# Edits to a helical minibinder against an ArsR-type protein

The binder covers a largely hydrophobic surface of an HTH arsR-type domain-containing protein from Actinomycetota: one face of the long C-terminal helix and an adjoining patch formed by earlier parts of the chain. Every structure described, and every gain, loss or neutral effect, is a computational estimate rather than a measurement.

Target: MKTPLYQVKAEFFKTLGHPVRIRVLELLSQREHAVAEMLPEVGVEPANLSQQLAVLRRAGLVTTRKEGSSVYYSLTSPRVAELLRVAREILTGVLSDQIQLLEDLTNSADR

Starting binder: SEEAEEAEAEVQAQIAFLSEFVREQIENFRKEILEAIEEEYGDKLSPEQLALARRHLNRRVAEGLEEMLAFTREKMTQ

Predicted structure:
Amino acid sequence: MKTPLYQVKAEFFKTLGHPVRIRVLELLSQREHAVAEMLPEVGVEPANLSQQLAVLRRAGLVTTRKEGSSVYYSLTSPRVAELLRVAREILTGVLSDQIQLLEDLTNSADR
Amino acid sequence: SEEAEEAEAEVQAQIAFLSEFVREQIENFRKEILEAIEEEYGDKLSPEQLALARRHLNRRVAEGLEEMLAFTREKMTQ
């Protein structure tokens, strides 16, 4: 099945908001993985993981190679991994700082 | 070689596309956090405190987007 480029771009915009797909990309940023290696790390049903991997592959973020009866997934380029890591660090920092501020403000709301 | 040049051009296009996608995800995250602030803290904080919280979020997101832009620029020139 081939997806038109504009639909690939639209799906790409929705892809990195999914927690399972982000976790998969983090695993693959370390090294390639077979599906069996990813399952215990992401904690979802095998069919769900397969679906998420298909989304990532259609978006061009991951590629595969076959070795025997196993299919191994990897990021398309190491530079993709670096950009995703930086983006995740930024998002984590923003969220953590915001949570801390909200907690500080709530504790000060008694004034 | 021609093959190496095409491969590098593909990677550069992929990085540019990915960085724009990440930028949009960061903006969506900002909107989700703004909604959460209103929903979970709207009756716990004063209007001034809510405005402060929203302004702080917007500033931190803007700083993060600038960091991502700088990182992308560095990676695309190397």
């Amino acid at each position: 099945m081939k997806t038109p480029l504009y639909q690939v771009k639209a799906e790409f915009f929705k892809t990195l908001g999914h927690p399972v797909r982000i976790r998969v990309l983090e695993l693959l940023s370390q090294r390639e993985h077979a599906v069996a290696e990813m399952l215990p790390e992401v904690g979802v049903e095998p069919a769900n993981l397969s679906q998420q991997l298909a989304v990532l592959r259609r978006a061009g973020l991951v590629t595969t190679r076959k070795e025997g009866s196993s299919v191994y997934y990897s990021l398309t380029s190491p530079r993709v991994a670096e950009l995703l890591r930086v983006a995740r660090e930024i998002l984590t920092g923003v969220l953590s700082d915001q949570i801390q501020l909200l907690e500080d403000l709530t504790n000060s709301a008694d004034r | 070689s021609e093959e190496a040049e095409e491969a590098e051009a593909e990677v550069q296009a992929q990085i540019a596309f990915l960085s724009e996608f990440v930028r949009e995800q960061i903006e969506n995250f900002r909107k989700e956090i703004l909604e959460a602030i209103e929903e979970e803290y709207g009756d716990k904080l004063s209007p001034e405190q809510l405005a402060l919280a929203r302004r702080h979020l917007n500033r931190r997101v803007a700083e993060g987007l600038e960091e991502m832009l700088a990182f992308t620029r560095e990676k695309m020139t190397q």

The 78-residue binder has two helices. Each mutant is made from, and compared with, the best design so far, called the parent.

## L45K and L57H

Binder L45, in the connecting loop, rests on target L105, while L57 in helix 2 meets target Q98. The edits are predicted to impair binding severely. No reliable complex emerges, perhaps because polar side chains replace hydrophobic packing.

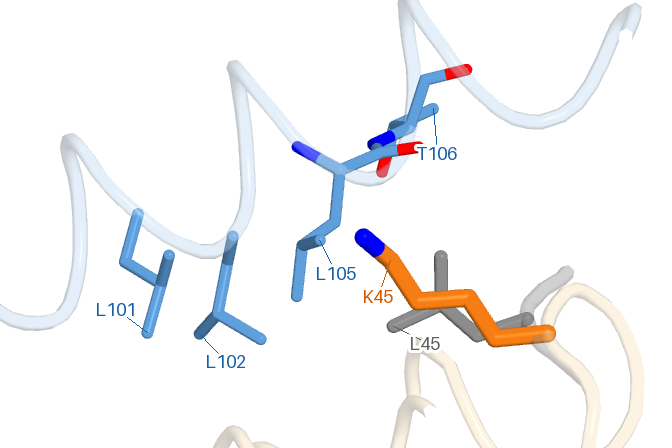
L45K is overlaid on the parent's pose near target L102 and L105, with the old side chain gray, the new one orange and target residues blue. Each close-up shows one of several predicted models, with close polar atoms joined by dashes; the text follows the consensus of the predictions, so the two can differ.

## Q14N and I26Y

In helix 1, Q14 has no stable partner and I26 touches target L91. Predicted binding is far weaker. The mutant has no dependable placement; burying a tyrosine hydroxyl may be costly.

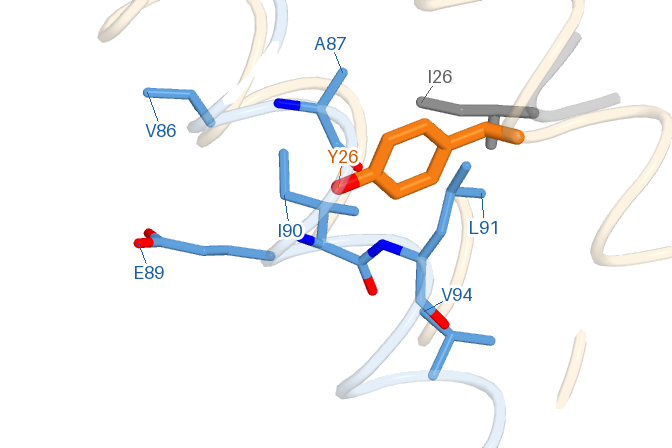
I26Y is overlaid on the parent's pose near target I90 and L91.

## M68Y and Q78F

M68 in helix 2 lies against target L83, and the backbone of terminal Q78 hydrogen-bonds to target R79. By the model, this mutant is much less likely to bind. Its position is uncertain, possibly because the rings crowd the interface.

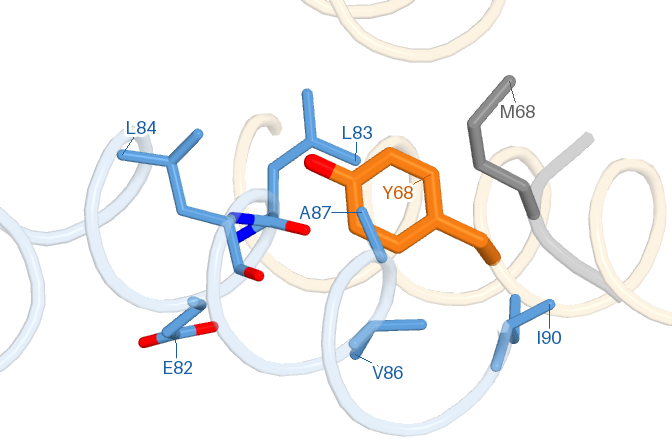
M68Y is overlaid on the parent's pose near target L83, V86 and A87.

## Q49S and H56Q

Q49 and H56, in helix 2, contact target L105 and L101, respectively. The edits are predicted to be tolerated, without gain, so the parent stays. Both replacements keep those partners, which probably explains the tie.

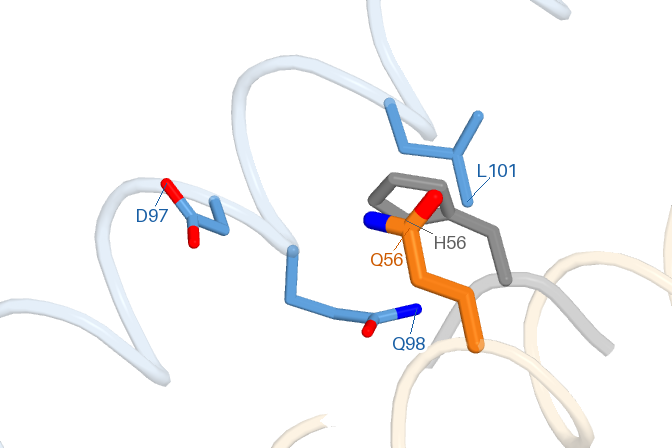
H56Q is shown with target D97, Q98 and L101.

## R60Y and E67R

In helix 2, R60 touches target V94 and forms a salt bridge with target D97, while E67 meets target I90. The pair is predicted to be highly damaging. No convincing complex remains, and loss of the bridge is a plausible cause.

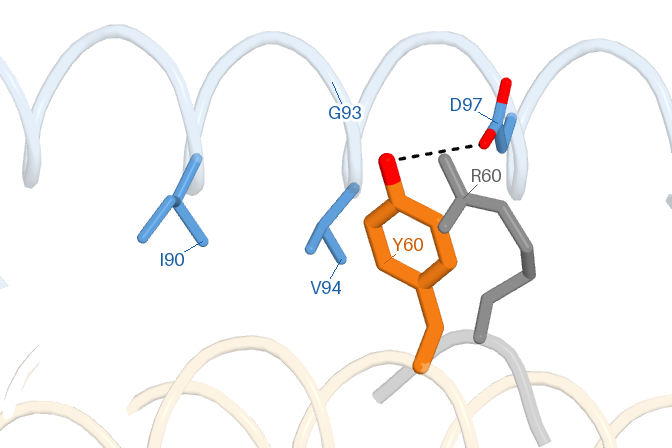
R60Y is shown with target V94 and D97.

## F21M and I33Q

In helix 1, F21 only grazes target L16, and I33 rests on target L95. The edits are predicted to improve binding, and this mutant becomes the parent. M21 reaches target R21 and L56, Q33 meets target L5, and binder Q14 and F17 pick up target G60 and L61. Flexible methionine may let the helix settle, although neither edit is tested alone.

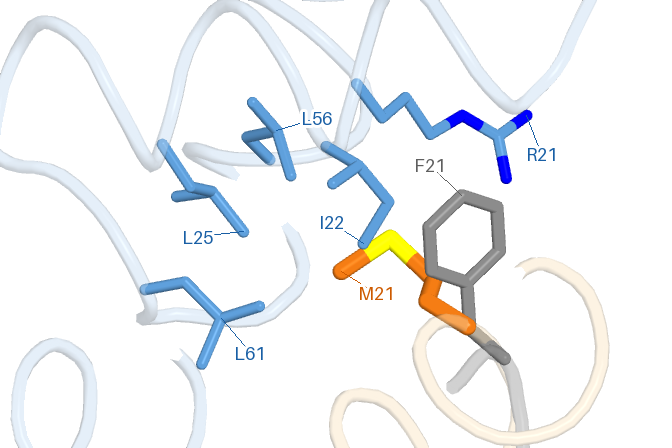
F21M is shown near target R21 and L56, with the old binder overlaid on the new pose.

## E32R and A36K

E32 in helix 1 lacks a lasting contact, and nearby A36 touches target L5. Predicted binding is about the same, and the parent is kept. R32 remains free, while K36 forms a salt bridge with target E11 that may be too exposed to add much.

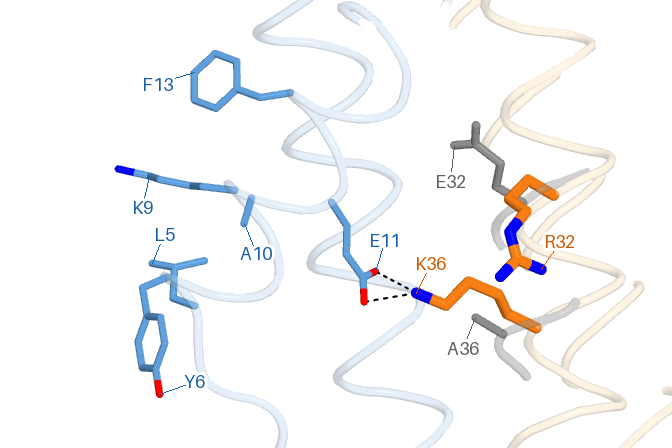
E32R and A36K are shown with target L5 and E11.

## A53S and H56V

In this parent, the A53 backbone and H56 both hydrogen-bond to target Q98, and H56 also touches target D97 and L101. Predicted binding is weaker. S53 keeps its bond, but V56 retains only target L101, and binder L57 loses its backbone bond to target Q98. The thinner polar network may be responsible.

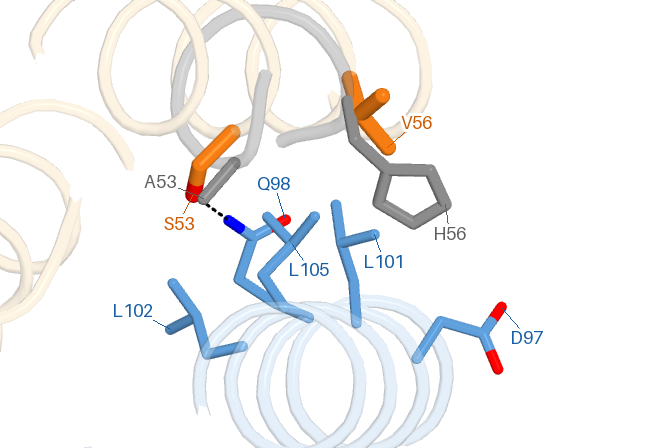
A53S and H56V are shown with target D97, Q98 and L101.

## Q14M and Q25L

In helix 1, Q14 contacts target G60 and Q25 contacts target I22. The edits are predicted to be neutral and are not retained. M14 shifts to target L61, and binder L25 reaches target F13, L16, I22 and L91. The contacts do not explain why this added packing brings no benefit.

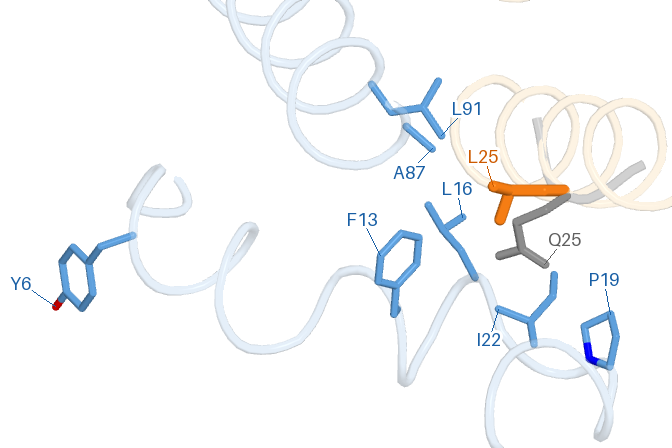
Q25L is shown with target F13, L16, I22 and L91.

## Q49R and A53E

Q49 lies against target L105, and the A53 backbone bonds to target Q98. The model finds this mutant far less likely to bind. It has no reliable placement, perhaps because glutamate cannot fit where alanine approaches the target helix.

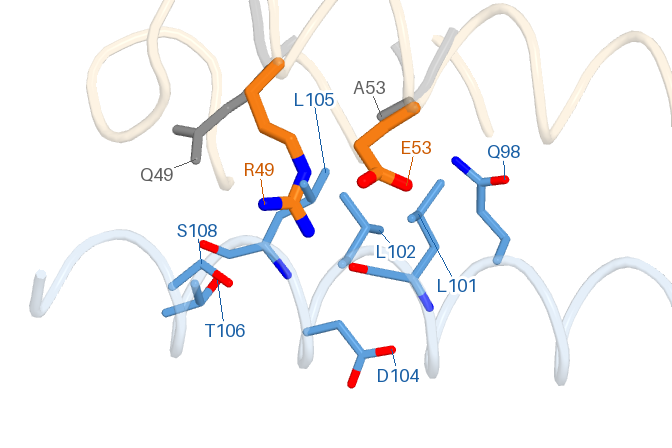
A53E and Q49R are overlaid on the parent's pose near target Q98 and L105.

## I26F and T77Y

I26 touches target L91, whereas T77, at the end of helix 2, has no regular partner. The pair is predicted to be advantageous and is carried forward. F26 spans target I90 and L91, and binder E24 gains a salt bridge to target R21. Y77 stays unengaged, so the added nonpolar surface of F26 is the likelier, though unproven, cause.

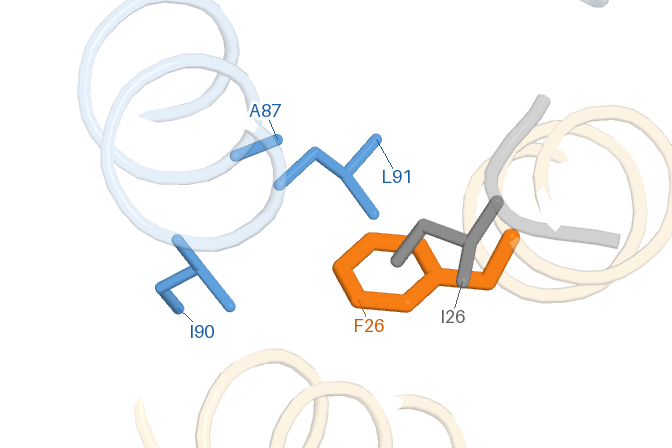
I26F is shown with target A87, I90 and L91.

## Q25Y and E67R

Q25 now hydrogen-bonds to target H18 and touches target I22 and L91; E67 meets target I90. Predicted binding hardly changes, and the parent stands. Y25 trades the hydrogen bond for contact with target A87, and R67 just brushes target I90. Tolerance of E67R here suggests that R60Y drives the earlier loss.

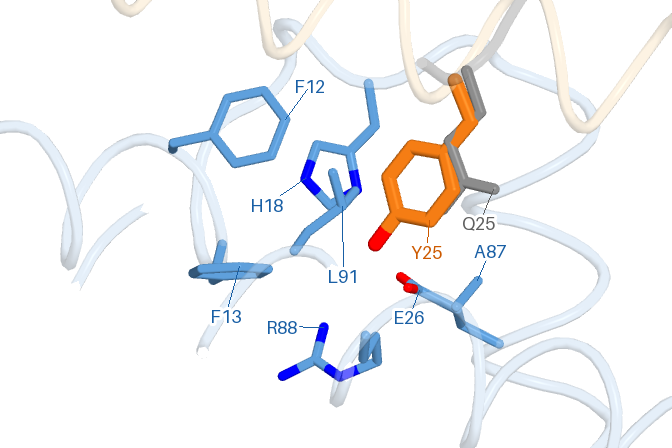
Q25Y is shown with target H18, A87 and L91.

## V22F and N28I

In helix 1, V22 makes no persistent contact, and N28 hydrogen-bonds to the backbone of target G17. Predicted binding is stronger, making this mutant the parent. F22 reaches target I22, L83 and A87, while I28 gives up the bond and lies against target G17 and P19. The ring plausibly fills a hydrophobic gap as isoleucine covers the loop, but their effects cannot be separated.

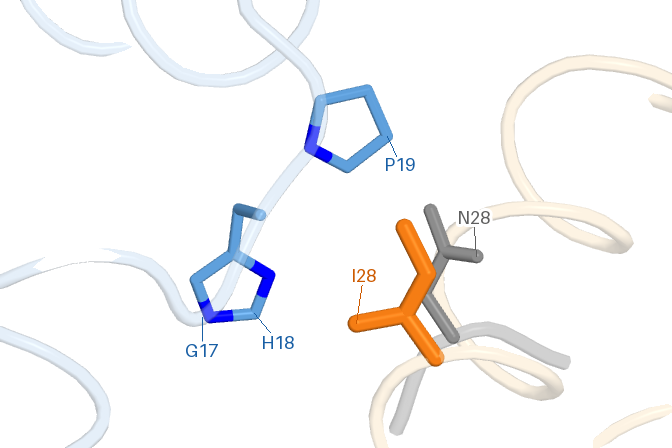
N28I is shown with target G17, H18 and P19.

## Q25R and E67P

Q25 sits against target H18, I22 and L91, and E67 against target I90. These edits are predicted to be tolerated but do not displace the parent. R25 keeps target I22 and L91, and P67 loses contact, suggesting that position 67 contributes little.

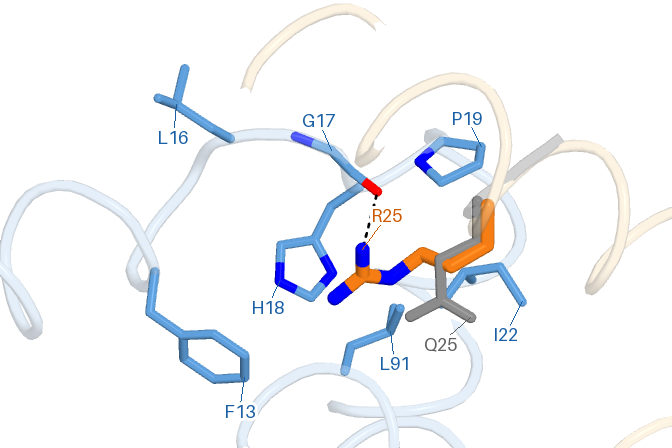
Q25R is shown with target H18, I22 and L91.

## L57P and R60N

L57 touches and backbone-bonds to target Q98, while R60 engages target V94 and D97. The edits are predicted to impair binding greatly. No trustworthy complex results; proline probably distorts the middle of helix 2, and asparagine cannot supply the salt bridge.

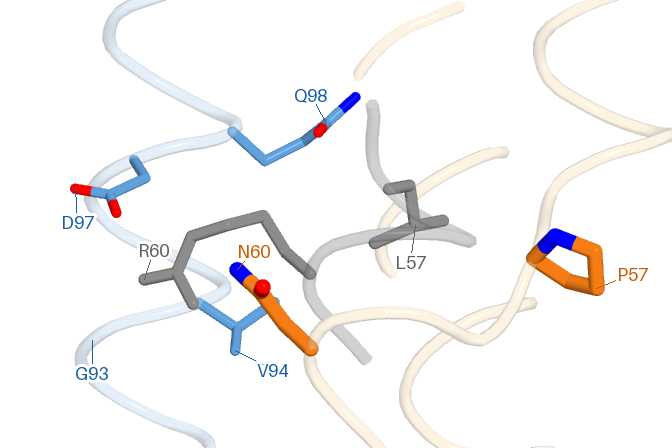
R60N and L57P are overlaid on the parent's pose near target V94, D97 and Q98.

## F17K and E24G

In helix 1, F17 nestles among target R21, V55, L56, A59 and L61, while E24 touches target P19 and pairs with target R21. Predicted binding is much weaker. K17 reaches only target G60, and G24 has no stable partner. The lost hydrophobic anchor and lost charge pair may both contribute.

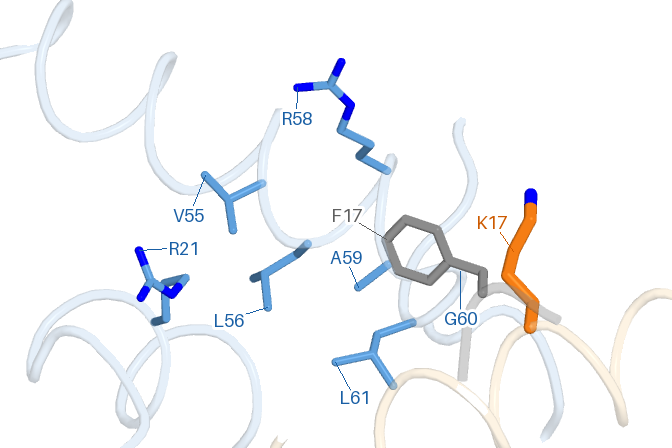
F17K is shown with target V55, L56, G60 and L61.

## L57F and E67D

L57 contacts target Q98, and E67 contacts target I90. By the model, the mutant is about as likely to bind as the parent, which is kept. F57 loses the backbone bond but touches target V94 and Q98, possibly an even exchange, and D67 only skims target I90.

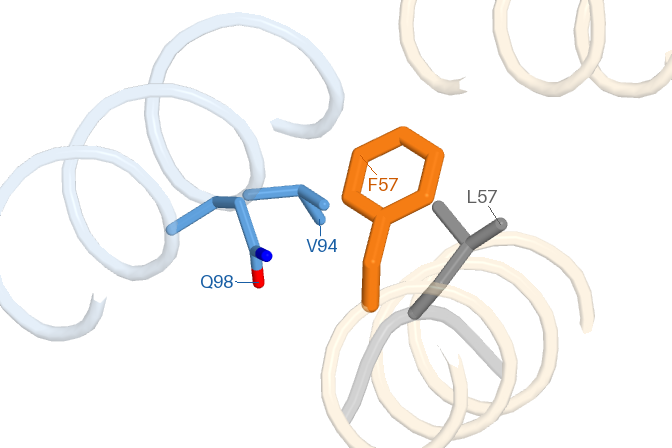
L57F is shown with target V94 and Q98.

## F21M, V22F, I26F, N28I, I33Q and T77Y together

The best design carries these six edits, and its predicted binding is far stronger than that of the starting binder.

Final binder: SEEAEEAEAEVQAQIAFLSEMFREQFEIFRKEQLEAIEEEYGDKLSPEQLALARRHLNRRVAEGLEEMLAFTREKMYQ

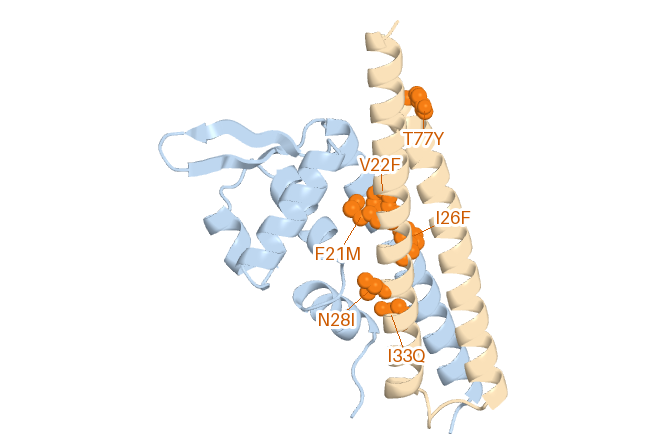
The whole complex shows the target in pale blue and the binder in pale orange, with side chains changed from the start as orange spheres.

## What the target wants

The predictions favor a hydrophobic face on binder helix 1: F17 against target L56 and L61, methionine at 21, phenylalanines at 22 and 26 along target L83 to L91, and isoleucine at 28 over the target G17 loop. Acidic E24 complements target R21. On helix 2, they favor small A53, a polar residue at 56 and a hydrophobic one at 57 around target Q98, with R60 facing target D97. Binder positions 25 and 67 accept varied side chains.

Because the edits come in pairs, individual preferences are inferences. The predictions argue against charge at binder positions 17, 45 and 53, tyrosine at 26 or 68, proline or histidine at 57, and removal of the salt bridges made by E24 and R60.